# Side-chain changes in a minibinder against a bacterial negative modulator of replication initiation

The binder covers two patches on the negative modulator of initiation of replication from Mannheimia succiniciproducens. One comprises an exposed strand edge near the amino terminus, with neighbouring helices and a loop. The other is a largely polar surface from much later in the chain.

Target sequence: MKIIEVDEELYQYIASQTKSIGESASDILRRLLNLPVSGVNLTAVDLTQSTMNSTNEEKGTQLPAEKNVVAETPKPSSEQEIRTPARKQSTQSIQHIVTKVKNLLQSEAFQEESKMVVRFLNILSVLYRTNPESFAQATEQETSQGRTRTYYARDEATLLAAGNHTKPRQIPDTPYWVITNTNSGRKMLMLERTMQFMELPEELIDEVRPYFAVV

Starting minibinder, 84 residues: QPPPGFEFFSAFFFEDDDGNEYVAFVYVRDNEDGDTYSIIIRIYDPYDNLLLLYDGQRELGDDPDEEIREIVFAVIEEFLRLLQ

Predicted complex (target, then binder):
């Protein structure tokens, strides 16, 4: 089966270049690319003899199954990174983060919020603002885990390029963007991994989990 | 034109075994429940005749783009099977 996927802009452009009703996409693309007619075959409508012309059939099965959009996942840039061992957070730094997250969870605004995406973004915002360096390293680990999808970036365009349906939103009061078209279980998994990397206690992670329970 | 509330995802050009060409338009909407999405696929011939309409709903997974493509390929394969 031969199949080509195109985005909306490409489809609109190809459609606008149609010259004949019923013209194939292959014909349009060959014209647009100035490609020679393959094989110099006579068409079936050149019928001084009523037979199909048979030529060398080079097995040219082209499967356009690959996406042409390969978004670069920009790592938080630090080209000289490994001059010292990774530094563990102090007990005081961890306690500061725990206190701020608990204060958010106990706030009236958070408890009354019915939209899981808003809860998700607000928790991420607190995690960044309480320790930006640790948060940045956590998002670098997420990217380096061999994922097929980029979830965090420092700009919207990177996340828009990561797929056709990514729904990026900026994390409030931070330079980071995150995809949001994930279910509540995935949102909790993303929070859990970030908090674990930031060395936050499992007890705190368990306090967050109920706000993302499906039911 | 997308159905109301839907966004264009992709278009797919494909052929049957006889070399006839078709296009599938794919539209997606994240539903207000926050955990599901809806998908509409319309298959046309080169003469703009609507040959198949698929309408479905799925849970938002880890990679909706990949899941949507799997649905599209399954719908296209079923369409081609029905042509035989």
């Amino acid at each position: 089966m031969k199949i080509i996927e195109v985005d909306e802009e490409l489809y609109q452009y190809i459609a606008s270049q149609t010259k004949s009703i019923g013209e194939s996409a292959s014909d349009i693309l060959r014209r647009l690319l100035n490609l020679p007619v393959s094989g110099v075959n006579l068409t079936a409508v050149d019928l001084t003899q009523s037979t199909m012309n048979s030529t060398n059939e080079e097995k040219g099965t082209q499967l356009p199954a690959e996406k042409n959009v390969v978004a670069e996942t920009p790592k938080p840039s630090s080209e000289q990174e490994i001059r010292t061992p990774a530094r563990k957070q102090s007990t005081q730094s961890i306690q500061h983060i725990v206190t701020k997250v608990k204060n958010l969870l106990q706030s009236e605004a958070f408890q009354e919020e019915s939209k899981m995406v808003v809860r998700f973004l607000n928790i991420l915002s607190v995690l960044y603002r309480t320790n930006p360096e640790s948060f940045a390293q956590a998002t670098e680990q997420e990217t380096s885990q061999g994922r097929t999808r980029t979830y965090y970036a420092r700009d919207e365009a990177t996340l828009l390029a990561a797929g056709n349906h990514t729904k990026p939103r900026q994390i409030p009061d931070t330079p980071y963007w995150v995809i949001t078209n994930t279910n509540s279980g995935r949102k909790m998994l993303m929070l859990e991994r970030t908090m674990q990397f930031m060395e936050l206690p499992e007890e705190l992670i368990d306090e967050v989990r109920p706000y993302f329970a499906v039911v | 034109q997308p159905p109301p509330g839907f966004e264009f995802f992709s278009a797919f050009f494909f052929e049957d075994d006889d070399g006839n060409e078709y296009v599938a338009f794919v539209y997606v909407r994240d539903n207000e429940d926050g955990d599901t999405y809806s998908i509409i696929i319309r298959i046309y011939d080169p003469y703009d005749n609507l040959l198949l309409l698929y309408d479905g709903q799925r849970e938002l997974g880890d990679d909706p783009d990949e899941e949507i493509r799997e649905i599209v390929f399954a719908v296209i394969e079923e369409f081609l099977r029905l042509l035989q």

All structures here are predictions, and every outcome is computed from their interfaces, not measured.

Initially, the binder's first strand pairs with the target's strand, its helix covers target M1, I3 and E5, and its loops reach the polar patch. Each variant is compared with the parent sequence, the best design so far, and its mutations carry forward only where stated.

## Q to G at position 1, E to A at 15, V to Y at 28, L to F at 60

Predicted affinity falls. In the parent, binder E15 pairs with the backbone of target K2, V28 rests against target H165, and L60 lies along target N181 to N183. Tyrosine might crowd the histidine, but the variant cannot be placed reliably, so the cause is unresolved.

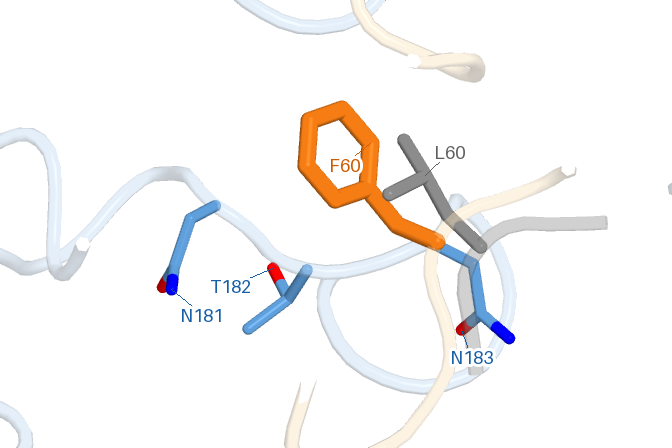
L to F at position 60 beside target N181, T182 and N183, with the old side chain gray, the new one orange and target residues blue. These views use one predicted model apiece and draw its polar contacts as dashes; some don't hold up in repeat predictions, and the text doesn't count them.

## F to L at position 9, E to L at 21, D to Q at 35, R to T at 69

This variant scores below the parent, and its binding mode is uncertain. Threonine cannot reproduce the salt bridge from binder R69 to target E5, nor can a leucine side chain replace the hydrogen bond from binder E21 to the backbone of target A25. Either loss could contribute.

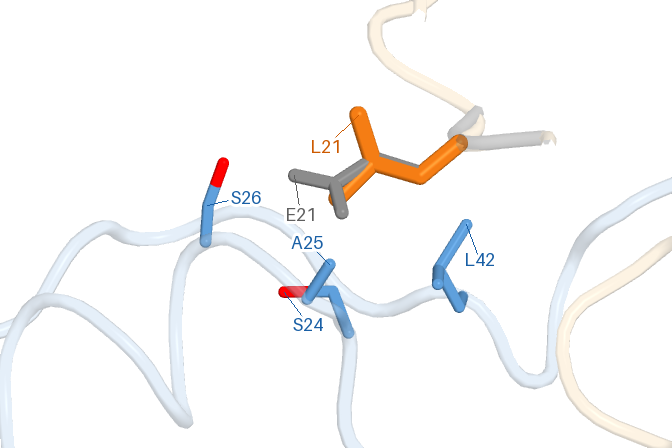
L replaces E at position 21 near target S24, A25 and S26, with the parent superimposed on the new pose.

## V to L at position 23, D to S at 30, I to M at 76

These mutations are predicted to weaken binding. Binder D30 originally hydrogen-bonds to target H165, while I76 meets target M1 and V23 grazes target Y11. Serine may be too short to reach the histidine, although no dependable pose is available to confirm this.

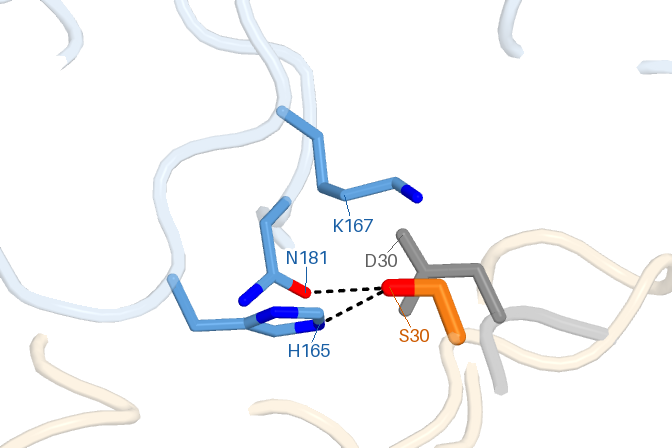
D to S at position 30, with target H165, K167 and N181.

## F to L at position 13, E to Y at 21, Y to H at 47

Predicted affinity is essentially unchanged. Binder L13 keeps the strand pairing and contact with target Y11 but loses target V6, I14 and A25, while H47 withdraws from target I21 and G22. Binder Y21 exchanges a hydrogen bond to target A25 for one to S26, and its added packing there may offset the losses.

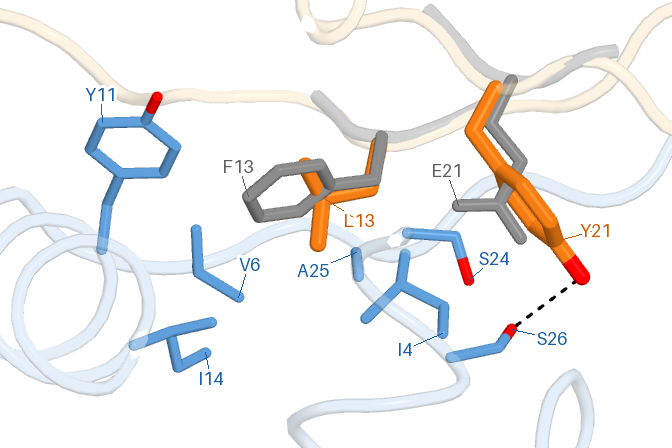
F to L at position 13 and E to Y at 21, among target V6, Y11, I14 and S24 to S26.

## F to Q at position 9, F to W at 14, D to Q at 62

The modelled interface deteriorates sharply, leaving no trustworthy pose. The mutations remove an aromatic ring from target N164 and H165 and enlarge another beside target I3. Binder D62 bonds to the target through its backbone, which glutamine shares, so those bonds suggest no obvious cause.

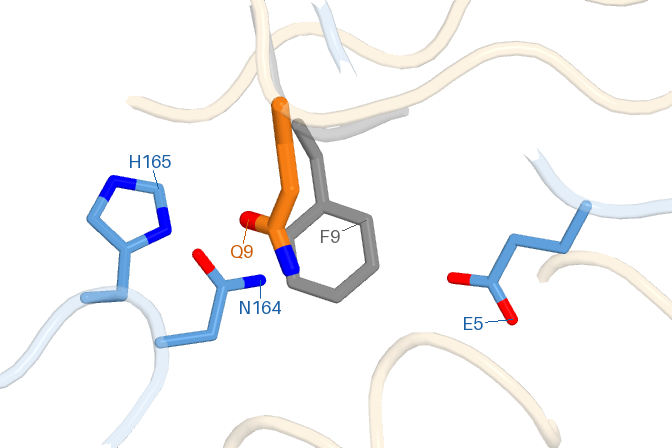
F to Q at position 9, near target E5, N164 and H165.

## E to W at position 15, D to T at 35, D to Q at 63

The variant scores about level with the parent. Binder W15 retains its backbone pairing and spreads across target K2, I3 and I4, but Q63 loses target R149, and T35 moves to target G163 and N164. The pose shifts, with binder E7 switching its salt bridge from target K167 to R186. Gains and losses appear to cancel.

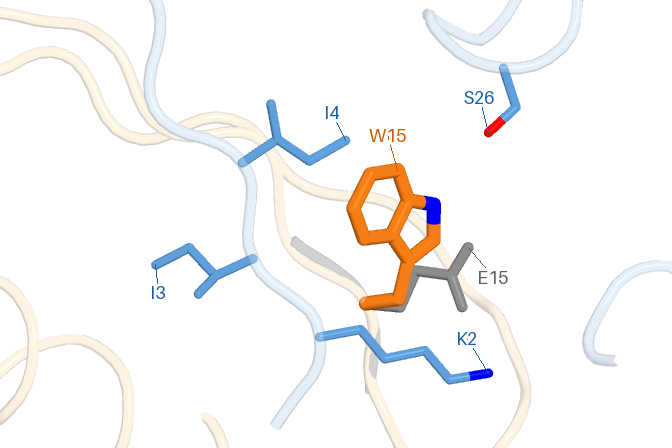
E to W at position 15 beside target K2, I3 and I4, with the parent overlaid on the new pose.

## F to L at position 25, P to V at 46, L to F at 60, E to R at 77

Predicted affinity rises, and all four mutations enter the parent sequence. Binder V46 extends proline's contact with target G22 to E23 and S24, a plausible benefit of covering more of this loop. Binder L25 and F60 keep their predecessors' partners, while R77 only brushes target M1. F60 also appeared in a lower-scoring variant, showing how grouped mutations obscure individual effects.

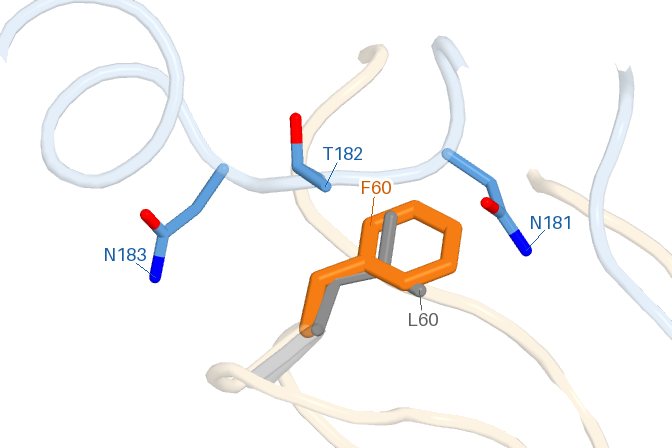
L to F at position 60, against target N181, T182 and N183.

## F to M at position 8, F to L at 13, D to E at 62

This combination scores slightly below the parent. Binder M8 adds contact with target Y11, but L13 loses target V6, Y11 and I14, and E62 lacks aspartate's salt bridge to target R186 despite its identical charge. Leucine again covers less of the hydrophobic patch than phenylalanine, apparently at modest cost.

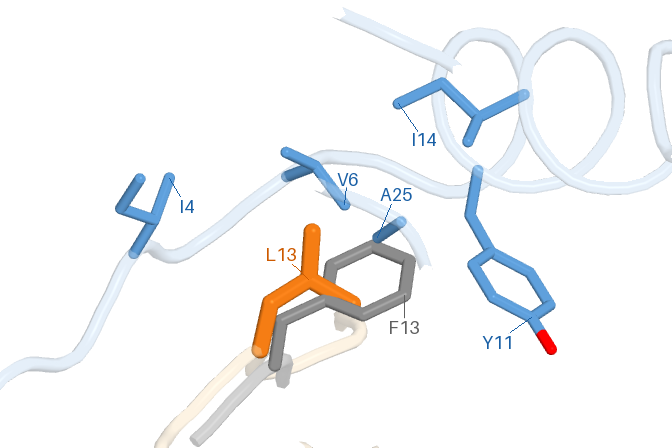
F to L at position 13, with target I4, V6, Y11, I14 and A25.

## Q to G at position 1, E to A at 15, V to A at 26, E to P at 59

The modelled interface improves greatly, and this variant becomes the parent sequence. Direct contacts do not explain the gain, since these positions touch the target faintly or not at all.

The binder changes pose: its E7 moves from target K167 to R186, F9 leaves target N164 for V214, and S10 bonds to the backbone of target V6. Proline's rigidity or the smaller residue at 26 might favor this arrangement. The E7 switch alone seems insufficient, having occurred earlier without benefit.

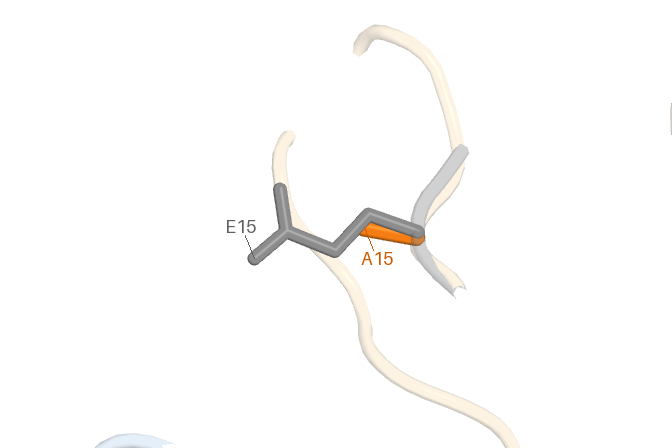
E to A at position 15, with the parent overlaid on the new pose and no target residue near enough to draw.

## G to Q at position 1, E to S at 7, F to L at 8, L to F at 25

Predicted affinity falls steeply. Binder S7 loses the salt bridge to target R186 and most contact with target L189, whereas L8 and F25 still meet target E8 and Y11, respectively. Serine's short reach is a plausible cause, though it is not tested alone.

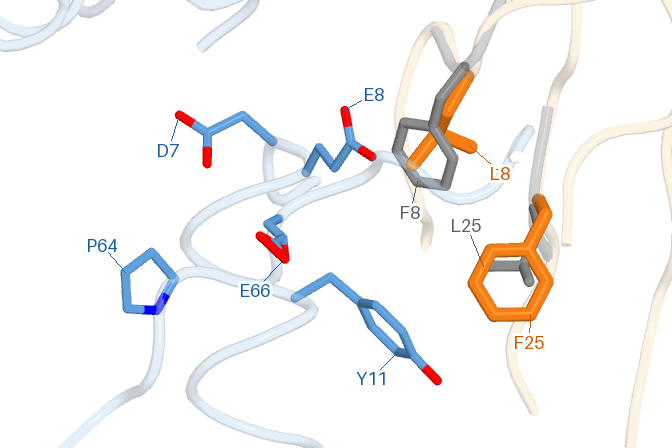
F to L at position 8 and L to F at 25, near target D7, E8 and Y11.

## E to Y at position 21, L to V at 25, I to T at 68

The variant scores far below the parent. Binder Y21 lies against target S24 and S26 without glutamate's hydrogen bonds to that segment. Binder V25 still meets target Y11, but the pose shifts and E7 returns to target K167. Tyrosine was tolerated earlier, so any penalty it carries probably depends on the pose or accompanying mutations.

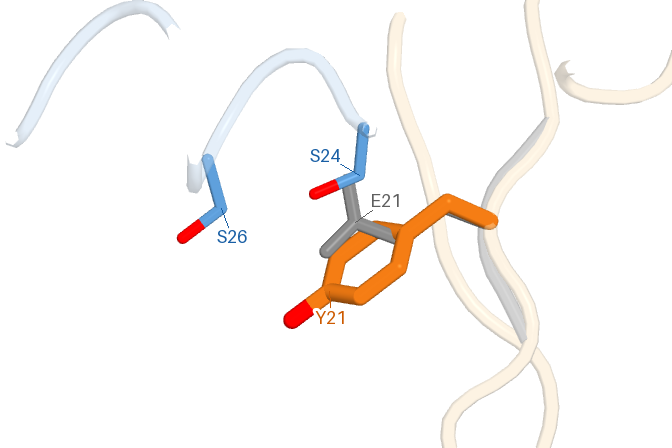
E to Y at position 21 beside target S24 and S26, with the parent superimposed on the new pose.

## A to E at position 11, L to S at 25, V to T at 46, D to N at 65

Binding is predicted to weaken greatly, and the binder's placement becomes uncertain. Its A11 and L25 previously lay against target Y11, so charged and polar replacements may suit that ring poorly. Neutralizing binder D65 could also disturb its hydrogen bonding to target S184.

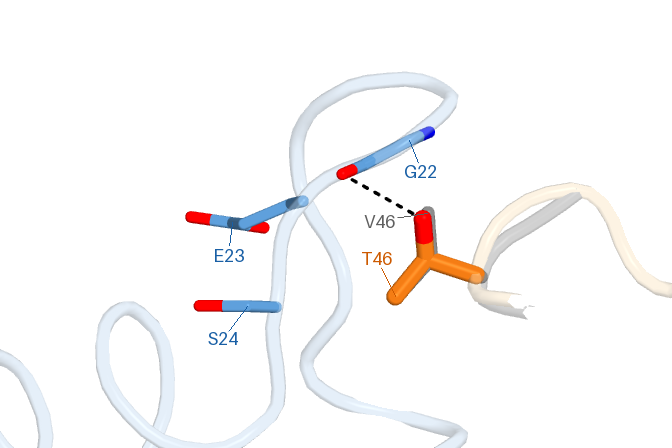
V to T at position 46 near target G22, E23 and S24, with the parent overlaid on the new pose.

## A to E at position 15, L to V at 25, V to A at 46, R to E at 77

The modelled interface deteriorates. Binder positions 15, 25 and 77 keep similar contacts, but A46 only skims the target loop that valine covered from G22 to S24. Binder Y47 also loses target I21, suggesting that reduced loop coverage contributes.

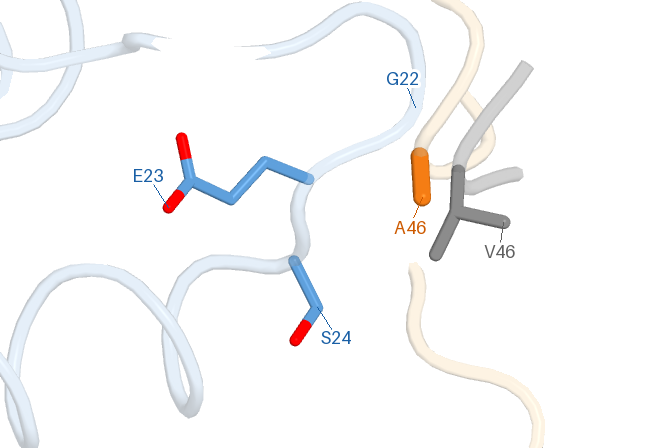
V to A at position 46, with target G22, E23 and S24.

## F to Y at position 12, V to A at 46, P to I at 59, F to L at 60

Predicted affinity falls markedly, despite new hydrogen bonds from binder Y12 to target E5 and from the A46 backbone to target G22. Binder L60 leaves target R149 for N181 to N183, while binder E7 and F9 regain their starting partners. Changing positions 59 and 60 may encourage this return toward the earlier pose.

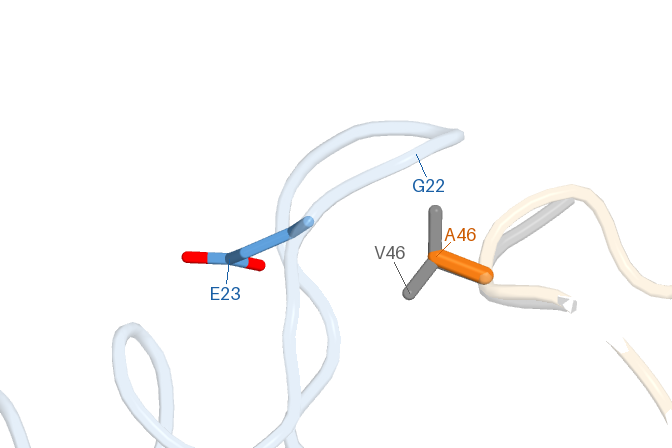
V to A at position 46 beside target G22 and E23, with the parent superimposed on the new pose.

## F to M at position 8, F to L at 60, F to L at 73

Removing these rings is predicted to weaken binding. Binder M8 adds target Y11 and N68 as neighbours, but L60 and L73 scarcely reach target R149 and I3, respectively. The smaller leucines probably give up more useful packing than methionine supplies.

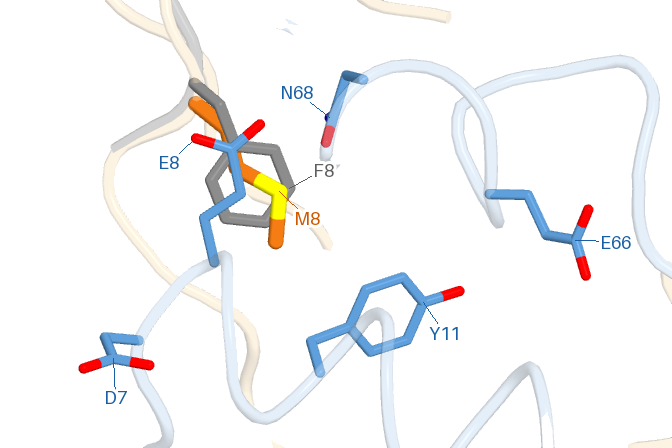
F to M at position 8, near target E8, Y11 and N68.

## G to L at position 1, E to L at 7, V to H at 46

Predicted affinity rises slightly, and all three mutations join the parent sequence. Binder L7 gives up a salt bridge but rests against target R186 and L189, and in the adjusted pose binder D30 pairs with that arginine. Binder H46 adds a hydrogen bond to the backbone of target G22, which valine's side chain cannot supply. Either change may help, while binder L1 remains peripheral.

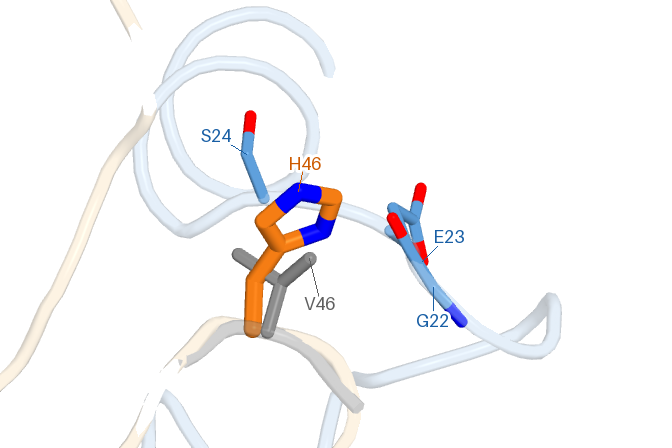
V to H at position 46, against target G22, E23 and S24.

## F to R at position 8, L to H at 25, Y to N at 27, R to H at 42

The modelled interface deteriorates severely. Binder R8 forms a salt bridge with target E8 but loses target Y11, which now faces the more polar binder H25. The pose shifts, separating binder L7 from target R186 and L189. Positions 27 and 42 lack persistent target contacts, so any effect from them is probably indirect.

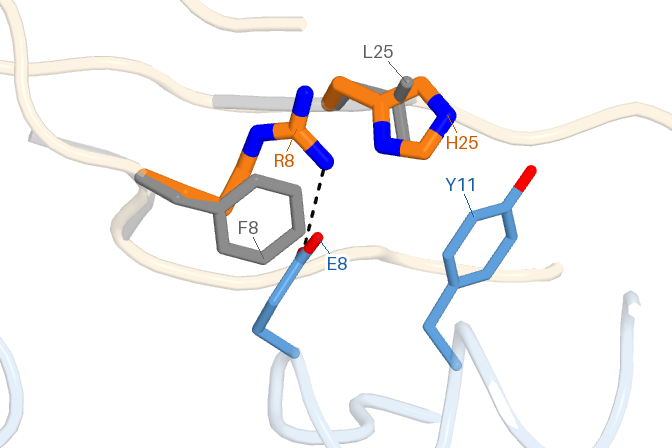
F to R at position 8 and L to H at 25 near target E8 and Y11, with the parent overlaid on the new pose.

## L to Y at position 1, D to H at 35, P to S at 64

This variant scores well below the parent. Binder H35 preserves hydrogen bonding to target N164, while S64 trades packing against target N181 and T182 for a hydrogen bond. Nearby, binder G61 loses its bond to target N181, and D62 its salt bridge to target K167. Proline may therefore help organize the junction between the binder's loop and helix.

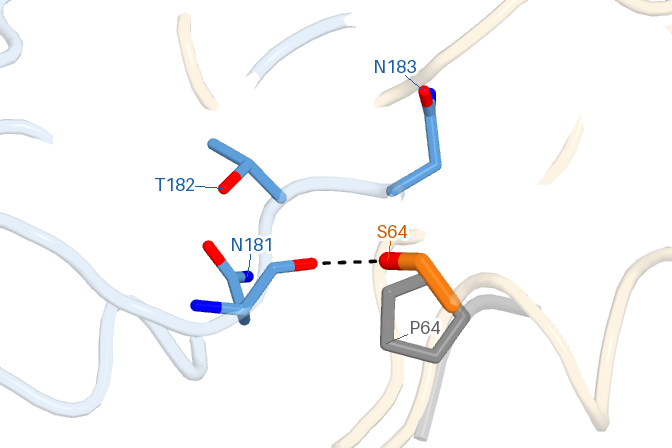
P to S at position 64, with target N181, T182 and N183.

## L to E at position 7, H to V at 46, P to S at 64, F to Y at 73

Predicted affinity falls sharply. Binder S64 again replaces packing with hydrogen bonding, and the pose shifts, taking E7 away from target R186 and returning F9 to target N164 and H165. Binder Y73 still meets target I3. Because E7 and V46 belonged to a parent that scored only slightly lower, losing proline is a likelier cause, although Y73 cannot be excluded.

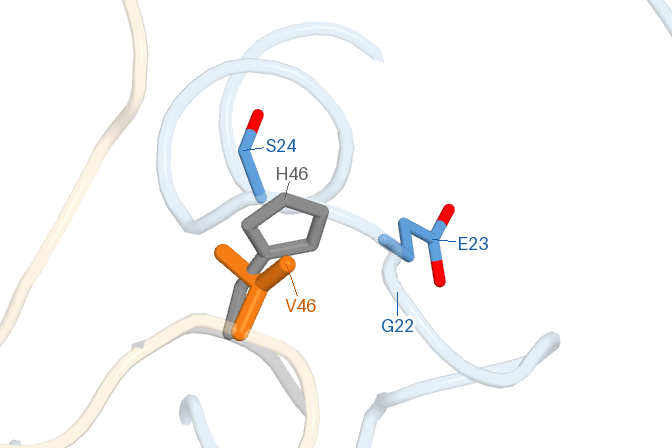
H to V at position 46 beside target G22, E23 and S24, with the parent superimposed on the new pose.

## The resulting design and the target's preferences

The best design scores far above the start and has a confidently predicted interface. It carries Q to L at position 1, E to L at 7, E to A at 15, F to L at 25, V to A at 26, P to H at 46, E to P at 59, L to F at 60 and E to R at 77.

Final sequence: LPPPGFLFFSAFFFADDDGNEYVALAYVRDNEDGDTYSIIIRIYDHYDNLLLLYDGQRPFGDDPDEEIREIVFAVIREFLRLLQ

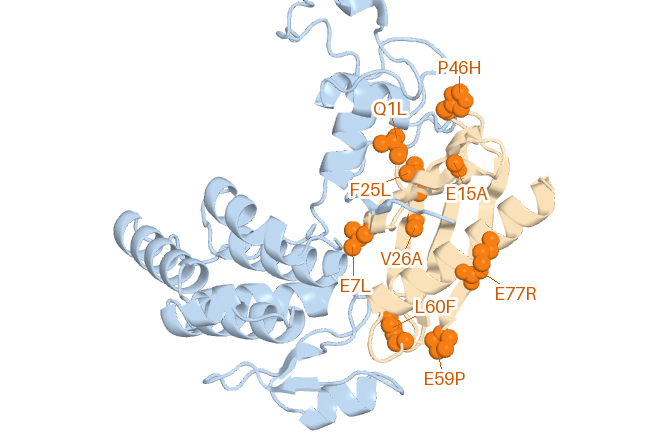
The final complex, with the target pale blue, the binder pale orange and side chains that differ from the start as orange spheres.

At the amino-terminal patch, the predictions favor backbone pairing of binder A11 and F13 with target V6 and I4, surrounded by hydrophobic side chains. Binder F8, F13 and L25 gather around target Y11, while F12, F73, I76 and L80 cover target I3 or M1. Polar groups border this region: binder R69 pairs with target E5, E21 accepts hydrogen bonds from target A25 and S26, and histidine or valine at 46 covers the loop around target G22.

At the polar patch, they favor leucine or glutamate at binder position 7 beside target R186 and L189, phenylalanine at 60 against target R149, and aspartates at 30, 35, 62 and 65 facing basic or hydrogen-bonding partners. Prolines at 59 and 64 may support this pose.

Since no mutation is tested alone, these preferences remain inferences. The predictions argue against polar replacements around target Y11, against serine at binder position 7 or 64 and alanine at 46, and against adding a hydrogen bond at the expense of the surrounding packing.